# Interface edits in an antibody Fv against a MoaD/ThiS family protein

The binder covers one face of a helix, a neighbouring strand and the loop that joins them, a surface where acidic side chains lie beside hydrophobic ones. The target is a MoaD/ThiS family protein from the TACK group of archaea, and the sequence may be one domain of it.

Target: MGISVKLIGALRHISGKKDIEVPFIKSITVKDLIYEISEQAPQLKKTFCNQELNEPRSNALILVNGVEISALKGYETLLNNGDEVVFIPVVHGG

Starting Fv: VH: EVQLVESGGGLMRPGGSLKLSCAASGFTLSIAFMSWVRQTPEKRLEWVAYILGTRGDTYYADTEKGRFTISRDNAKNTLYLQLSSLKIEDTAMYYCVRFSLVEPLQFYWGQGTSVTVSS VL: DIKMTQSPSSMYASLGERVTFTCKASQDISDFLSWFQQRPGKSPKTLIYRADKLEDGVPSRFSGSGSGQDYSLTISSLEYEDMGVYFCLQYLKLPLTFGGGTKLELK

Here is the predicted structure of the unmutated complex.
Amino acid sequence: MGISVKLIGALRHISGKKDIEVPFIKSITVKDLIYEISEQAPQLKKTFCNQELNEPRSNALILVNGVEISALKGYETLLNNGDEVVFIPVVHGG
Amino acid sequence: EVQLVESGGGLMRPGGSLKLSCAASGFTLSIAFMSWVRQTPEKRLEWVAYILGTRGDTYYADTEKGRFTISRDNAKNTLYLQLSSLKIEDTAMYYCVRFSLVEPLQFYWGQGTSVTVSS
Amino acid sequence: DIKMTQSPSSMYASLGERVTFTCKASQDISDFLSWFQQRPGKSPKTLIYRADKLEDGVPSRFSGSGSGQDYSLTISSLEYEDMGVYFCLQYLKLPLTFGGGTKLELK
Repeated sequence: MGISVKLIGALRHISGKKDIEVPFIKSITVKDLIYEISEQAPQLKKTFCNQELNEPRSNALILVNGVEISALKGYETLLNNGDEVVFIPVVHGG
Repeated sequence: EVQLVESGGGLMRPGGSLKLSCAASGFTLSIAFMSWVRQTPEKRLEWVAYILGTRGDTYYADTEKGRFTISRDNAKNTLYLQLSSLKIEDTAMYYCVRFSLVEPLQFYWGQGTSVTVSS
Repeated sequence: DIKMTQSPSSMYASLGERVTFTCKASQDISDFLSWFQQRPGKSPKTLIYRADKLEDGVPSRFSGSGSGQDYSLTISSLEYEDMGVYFCLQYLKLPLTFGGGTKLELK
């Protein structure tokens, strides 16, 4: 029950957070979720937010039920009970 | 540190109106999940209203639906509860509560503001 | 609506005793349960979140347990400062609902 959140690879190490279960009180957006995670793991703010504008800006891929959010409504994508959100680090140059 | 300070309570007659305030500090109200919870003279805790996230969607308990309005002023970092058509059963201590949806620190309670409705 | 039932409604206990309060939900709430302490004349204070996780600054004599519909709060050795009323809350879904409280008084 709720929304399942997984931080993959380096994001898990940076945050110290494993899999996170978020209660489904009512639908929230991916943006809302990013802000809540960032409040509890401030070291992720640089990865998830544009600090000058206090807006979502992710250096990670974000999948909702296996679908990347750019194919949905981006940061305004609504999350529902039972959804899985996966954050995957973006690697450049390899 | 998170701090919530309620104000605006008082003694009212039935049918009256009152606006409660909650001054917030230590976090950004515009992105927070906030609620009003009241405690009756019998000491029962009752959820009253909820405002969600950045969209500001609002939800109300059935018993006060249509009479109360939750709102916020993000520039002042202040949450409000507008009470209208007050009834004697609305007599309670009203608390401002911040929710954290991600562990830890799930709930932060203010000190409360008292509302008394009597003839 | 999810109904929360606390028992007992009140109890008397002596310093050093082990006390346990219970909270039953009308449906599975998946451990989205918090316990609050309200000392006389004070606002509620969070003790336990997510059924069994201790809030920062709360003494280790407090513990939570349970799952599904059945939850408990235990004080391993009662101290003078533990007097007050204890509430549970489910926060799985709206409307948020509280138990009726358990008043703890010293013998």

All structures and binding effects here are computed, and none is measured. Binder residues carry HC (heavy chain) or LC (light chain), while unprefixed residues belong to the target. Numbering is sequential along each chain. Each variant is built on and compared with the reference, the best design so far.

## HC R98->E

The binder with HC R98->E is predicted to bind less avidly than the reference. The arginine, at the base of CDR-H3, forms a salt bridge with E36 on the helix. Glutamate probably turns that attraction into repulsion, and the variant has no reliable placement.

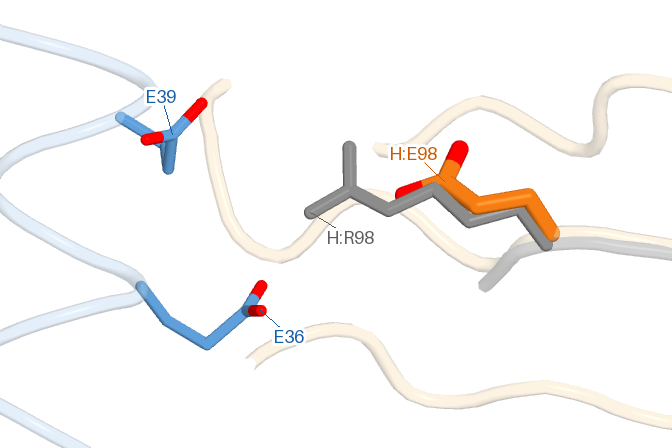
HC R98->E is overlaid on the reference pose near E36 and E39, with the old side chain gray, the new one orange and target residues blue. In every panel, a dashed line is a polar contact in that particular model; a bond that most other predictions lack is treated as absent in the text.

## LC L94->K

With LC L94->K installed, the model expects an inferior binder. This CDR-L3 leucine rests against I25 and K26 in the loop. Lysine plausibly brings an unwelcome charge beside both, though its position is uncertain.

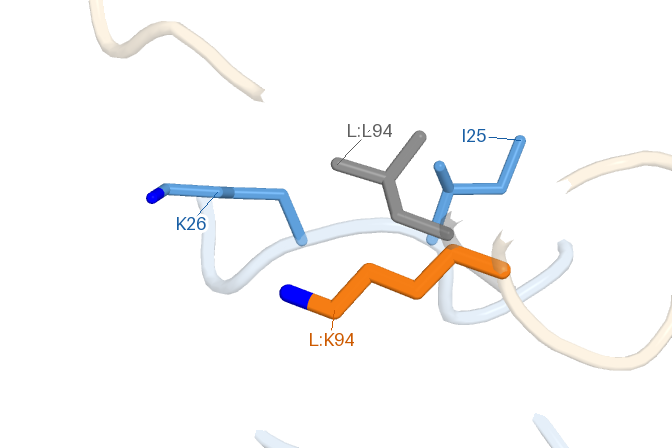
LC L94->K is shown with I25 and K26.

## LC S30->A

The binder is changed by LC S30->A, with essentially no net effect on predicted binding. Either side chain touches M1 from CDR-L1, suggesting that the hydroxyl matters little here. Elsewhere, HC R55 loses contact with T29. The reference keeps serine.

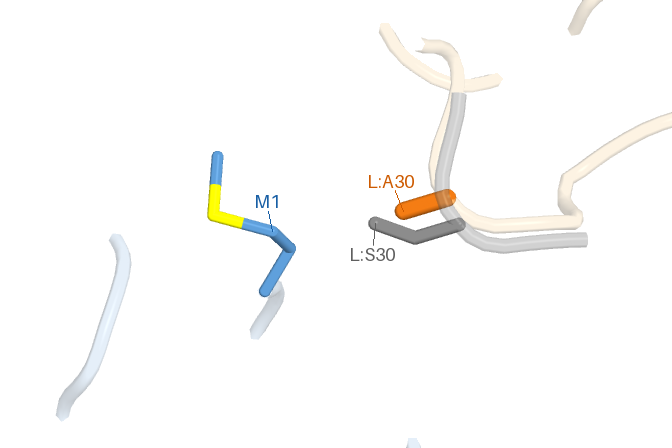
LC S30->A is shown beside M1.

## HC L101->Q and HC P104->A

With HC L101->Q and HC P104->A, binding drops, per the model. In CDR-H3, the leucine lies against V22 and E36 and hydrogen-bonds to E36 through its backbone, while the proline only grazes K17 and Q40. No dependable complex emerges. Added polarity or a looser loop could be responsible.

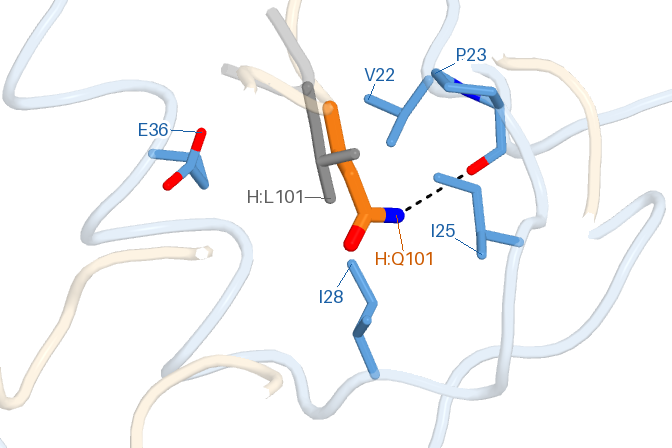
HC L101->Q is shown among V22, P23, I25, I28 and E36.

## HC R55->S, HC F99->S and LC L92->D

When HC R55->S, HC F99->S and LC L92->D are introduced, the predicted complex is weaker. The CDR-H2 arginine contacts T29, the phenylalanine brushes I25, and the leucine skims M1, F24 and I25. All three replacements shed nonpolar surface, but with the variant's placement unresolved, none can be singled out.

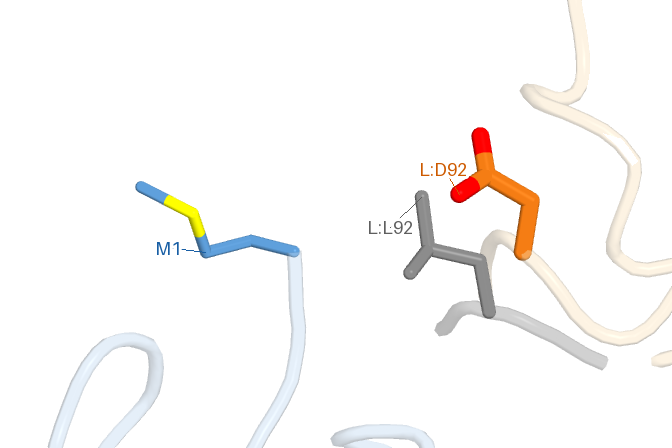
LC L92->D is shown near M1.

## HC I31->T and HC T54->H

The binder with HC I31->T and HC T54->H is expected to bind more avidly than the reference. In CDR-H1, threonine keeps the isoleucine's contact with Y35. In CDR-H2, histidine keeps the packing against K31 and Y35 and the backbone hydrogen bond to D32, but gives up the old side chain's bond to D32. These contacts do not explain the gain. Both edits enter the reference.

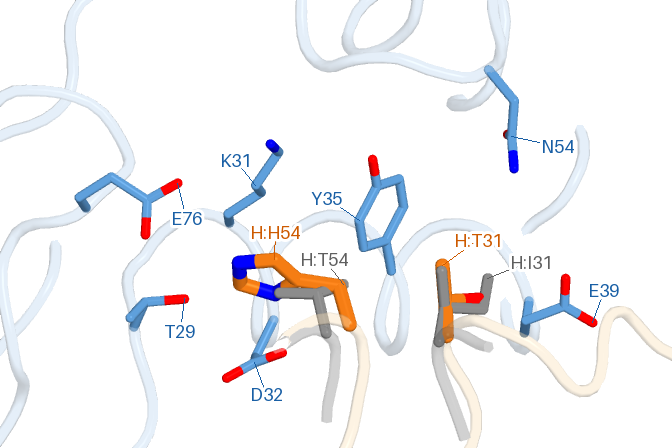
HC T54->H and HC I31->T are shown with target residues including K31, D32 and Y35.

## HC S100->Y

With HC S100->Y installed, the prediction is a superior binder. This CDR-H3 serine hydrogen-bonds to Q40, whereas tyrosine lies against both E39 and Q40. A broad ring covering these long side chains appears to be worth more than the small polar contact. The edit carries forward.

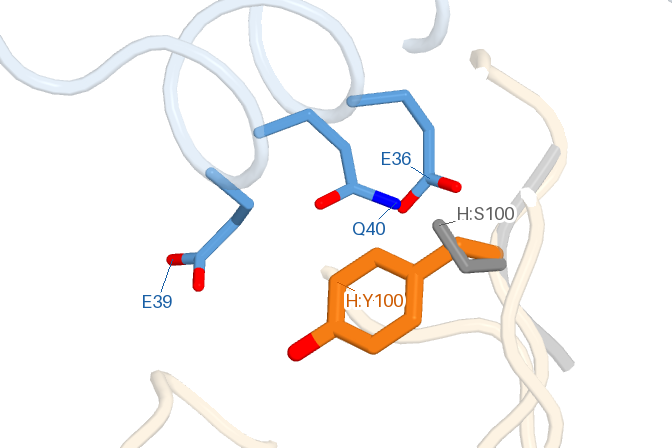
HC S100->Y is shown with E36, E39 and Q40.

## HC G53->S, HC F99->S and HC V102->I

The binder is changed by HC G53->S, HC F99->S and HC V102->I, and a large predicted impairment follows. HC S53, like glycine, only brushes D32. HC S99 loses the phenylalanine's contact with I25. HC I102 adds V22 to the valine's partners (I20, E36, I37 and Q40) but loses the backbone bond to Q40.

HC P104 also loses its backbone bond to Q40, and HC F33 leaves I28 and D32. This suggests a wider disturbance along the helix, which cannot be assigned to one edit.

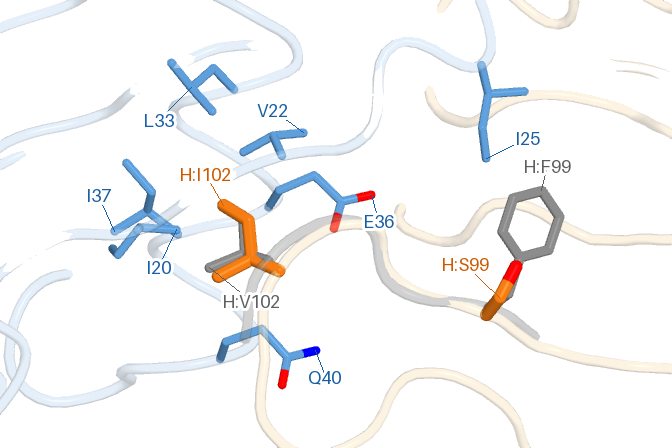
HC V102->I and HC F99->S are shown with target residues including I20, V22, I25, I37 and Q40.

## HC V102->Y and LC L92->Y

With HC V102->Y and LC L92->Y, modelled binding falls. HC Y102 keeps the valine's contacts and reaches K17. LC Y92 sits only loosely near F24, I25 and N81, and lacks the leucine's backbone-to-backbone hydrogen bond with I25. That loss may outweigh the gains elsewhere, which include a salt bridge between LC R50 and E21.

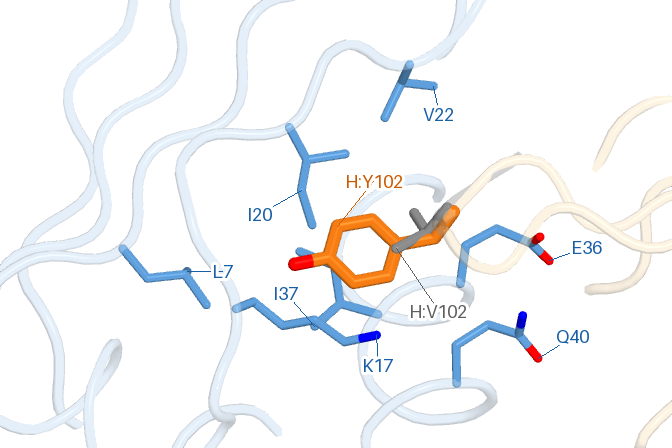
HC V102->Y is shown with target residues including K17, I20, I37 and Q40.

## HC L105->M, LC L92->Y and LC K93->L

When HC L105->M, LC L92->Y and LC K93->L are introduced, the computed complex is tighter. Methionine turns a glancing contact with Q40 into packing and a backbone hydrogen bond. LC Y92 this time preserves the backbone bond with I25, and both touches and hydrogen-bonds to N81. LC L93 settles against F24, which the lysine hardly reaches.

A hydrophobic neighbour may help seat the tyrosine, although the credit cannot be divided. All three edits join the reference.

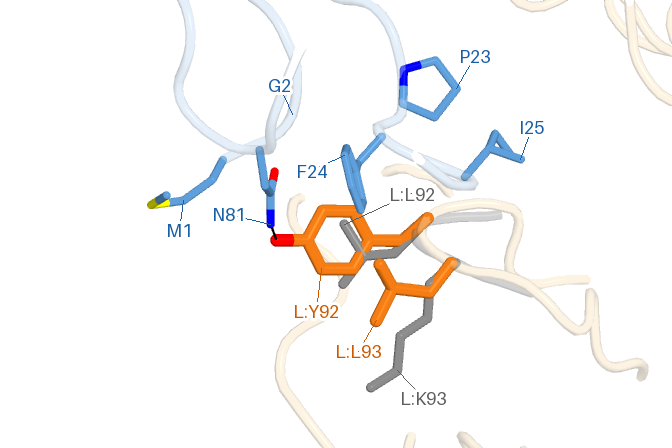
LC L92->Y and LC K93->L are shown with target residues including F24, I25 and N81.

## HC L101->I and LC L96->M

The binder with HC L101->I and LC L96->M is predicted to bind about as avidly as the reference. Isoleucine gives up P23 but retains V22, I25, I28 and E36, including the backbone bond. Methionine loses the leucine's faint contact with I25. New hydrogen bonds from HC D57 and HC Y59 to S27 may offset lost backbone bonds to I25 and Q40. Neither edit is kept.

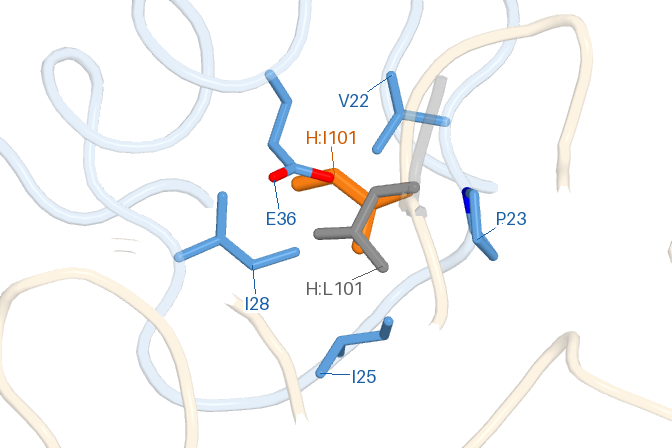
HC L101->I is shown among V22, P23, I25, I28 and E36.

## HC T31->K, HC G53->S and HC V102->L

With HC T31->K, HC G53->S and HC V102->L installed, the model expects a far inferior binder. Lysine still touches Y35 and serine gains a hydrogen bond to D32, but leucine loses I20. Contacts from HC F33 to E36, HC Y100 to E39 and HC L101 to I25 also disappear.

Both variants containing HC G53->S fare much worse, so CDR-H2 may need glycine's backbone freedom. Both also alter HC V102, however, leaving the cause open.

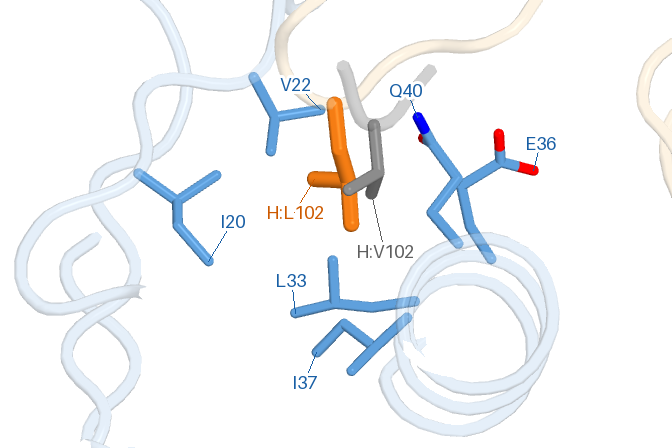
HC V102->L is shown with target residues including I20, E36, I37 and Q40.

## HC V102->Y

The binder is changed by HC V102->Y alone, and predicted binding is enhanced. Tyrosine gives up E36, keeps I20, I37 and Q40, and extends to V5 and K17. Its ring seems to fill the space between helix and strands more fully than valine does. HC E103 gains a backbone bond to Q40 and HC M105 reaches P23, while HC Y100 and HC L101 shed some packing.

The edit enters the reference. Its earlier setback alongside LC L92->Y therefore probably reflects that partner edit or the surrounding sequence.

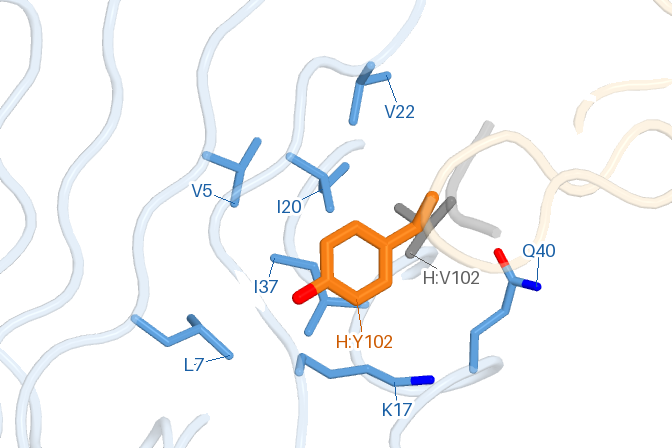
HC V102->Y is shown with target residues including V5, K17, I20, I37 and Q40.

## HC H54->S, HC Y100->S and LC F32->V

With HC H54->S, HC Y100->S and LC F32->V, binding drops sharply, per the model. In the reference, histidine covers K31 and Y35, tyrosine covers Q40, and the CDR-L1 phenylalanine spans G2, E21, V22 and P23. Removing these rings together likely strips too much packing, and the model finds no convincing arrangement. Individual costs remain unknown.

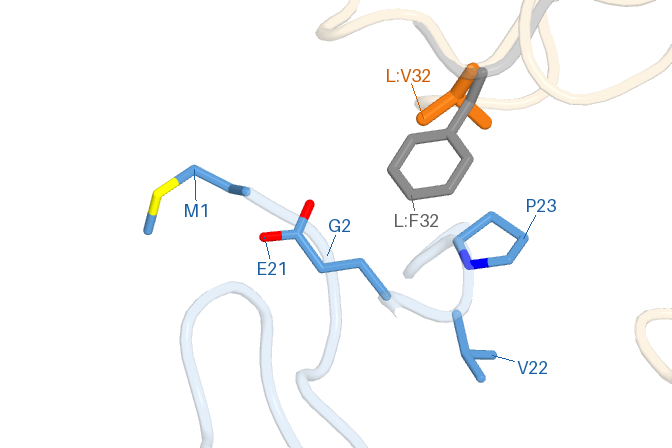
LC F32->V is overlaid on the reference pose near M1, G2, E21, V22 and P23.

## HC R98->Y

When HC R98->Y is introduced, the predicted complex is much weaker. Tyrosine cannot replace the salt bridge with E36, and the binder's placement becomes uncertain. Since neutral and acidic replacements both lose ground, the positive charge is probably what this site needs.

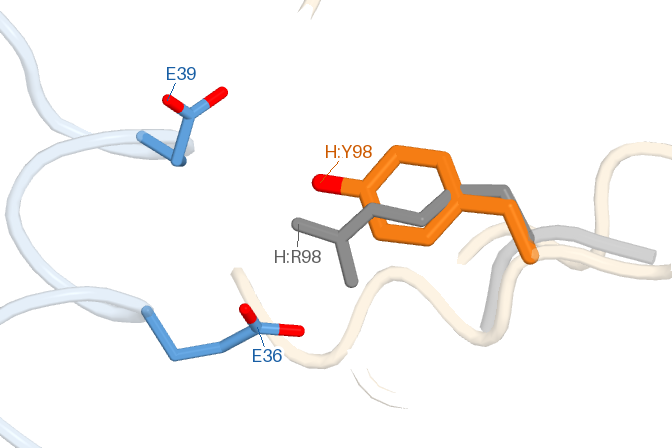
HC R98->Y is overlaid on the reference pose near E36 and E39.

## LC Y92->V

The binder with LC Y92->V is expected to bind far less avidly than the reference. Valine still touches M1 but loses N81 and the backbone bond with I25. LC L93 also leaves F24, and HC L101 leaves I25. The short, branched side chain apparently cannot hold CDR-L3 against the target loop as tyrosine does in this background.

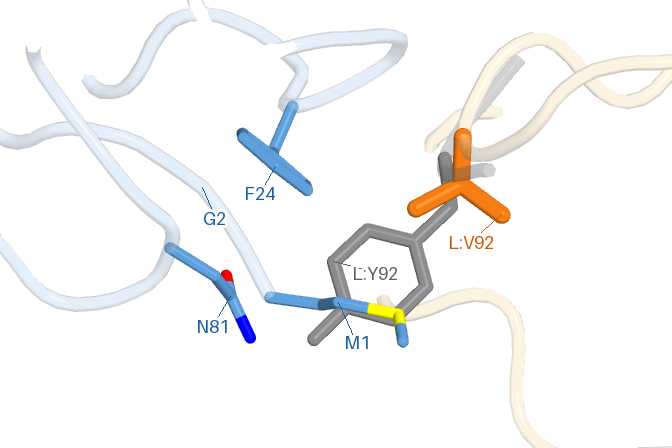
LC Y92->V is shown with M1, G2, F24 and N81.

## LC L96->I

With LC L96->I installed, the prediction is a markedly inferior binder. The CDR-L3 leucine now rests against I25, while the isoleucine variant yields no trustworthy complex. Methionine is tolerated here in an earlier paired edit, so branching close to the backbone may matter more than the lost contact.

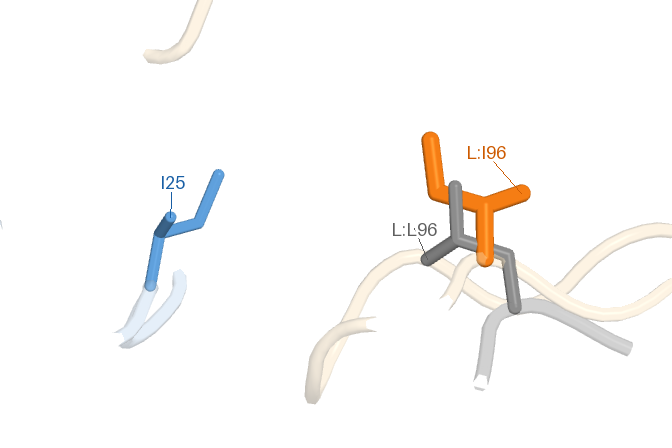
LC L96->I is shown beside I25.

## What the target asks of a binder

The best design carries HC I31->T, HC T54->H, HC S100->Y, HC V102->Y, HC L105->M, LC L92->Y and LC K93->L. Its modelled interface is confident, and it is predicted to bind far better than the starting Fv.

Final Fv: VH: EVQLVESGGGLMRPGGSLKLSCAASGFTLSTAFMSWVRQTPEKRLEWVAYILGHRGDTYYADTEKGRFTISRDNAKNTLYLQLSSLKIEDTAMYYCVRFYLYEPMQFYWGQGTSVTVSS VL: DIKMTQSPSSMYASLGERVTFTCKASQDISDFLSWFQQRPGKSPKTLIYRADKLEDGVPSRFSGSGSGQDYSLTISSLEYEDMGVYFCLQYYLLPLTFGGGTKLELK

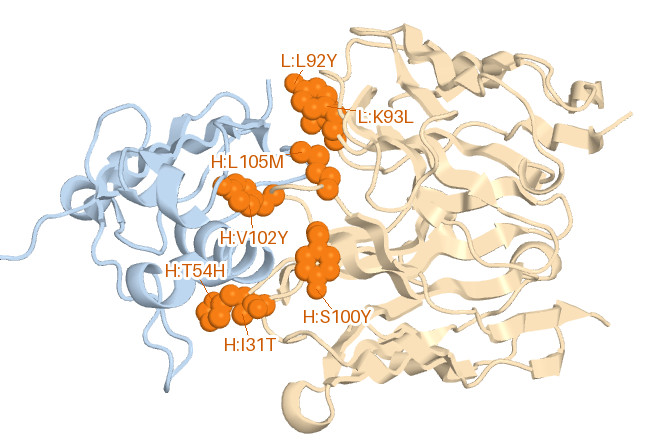
The whole final complex is shown with the target pale blue, the binder pale orange and side chains that differ from the start as orange spheres.

Along the helix, the predictions favor a positive charge at HC R98 opposite E36, an aromatic ring at HC Y100 over Q40, and another at HC Y102 reaching toward V5, I20 and I37. CDR-H3 backbone bonds to E36 and Q40 accompany this packing. HC T31 and HC H54 are favored as a pair beside Y35.

Along the loop, they favor hydrophobic cover for P23, F24 and I25 from HC L101, LC F32, LC L93, LC L94 and LC L96, though several of these are tested only in combination. LC Y92 supplies both bulk and a hydrogen bond to N81. LC S30 tolerates alanine.

The predictions argue against removing the charge at HC R98, adding one at LC L94, or placing beta-branched side chains at LC Y92 and LC L96. With less certainty, they also favor leaving HC G53 and HC F99 unchanged.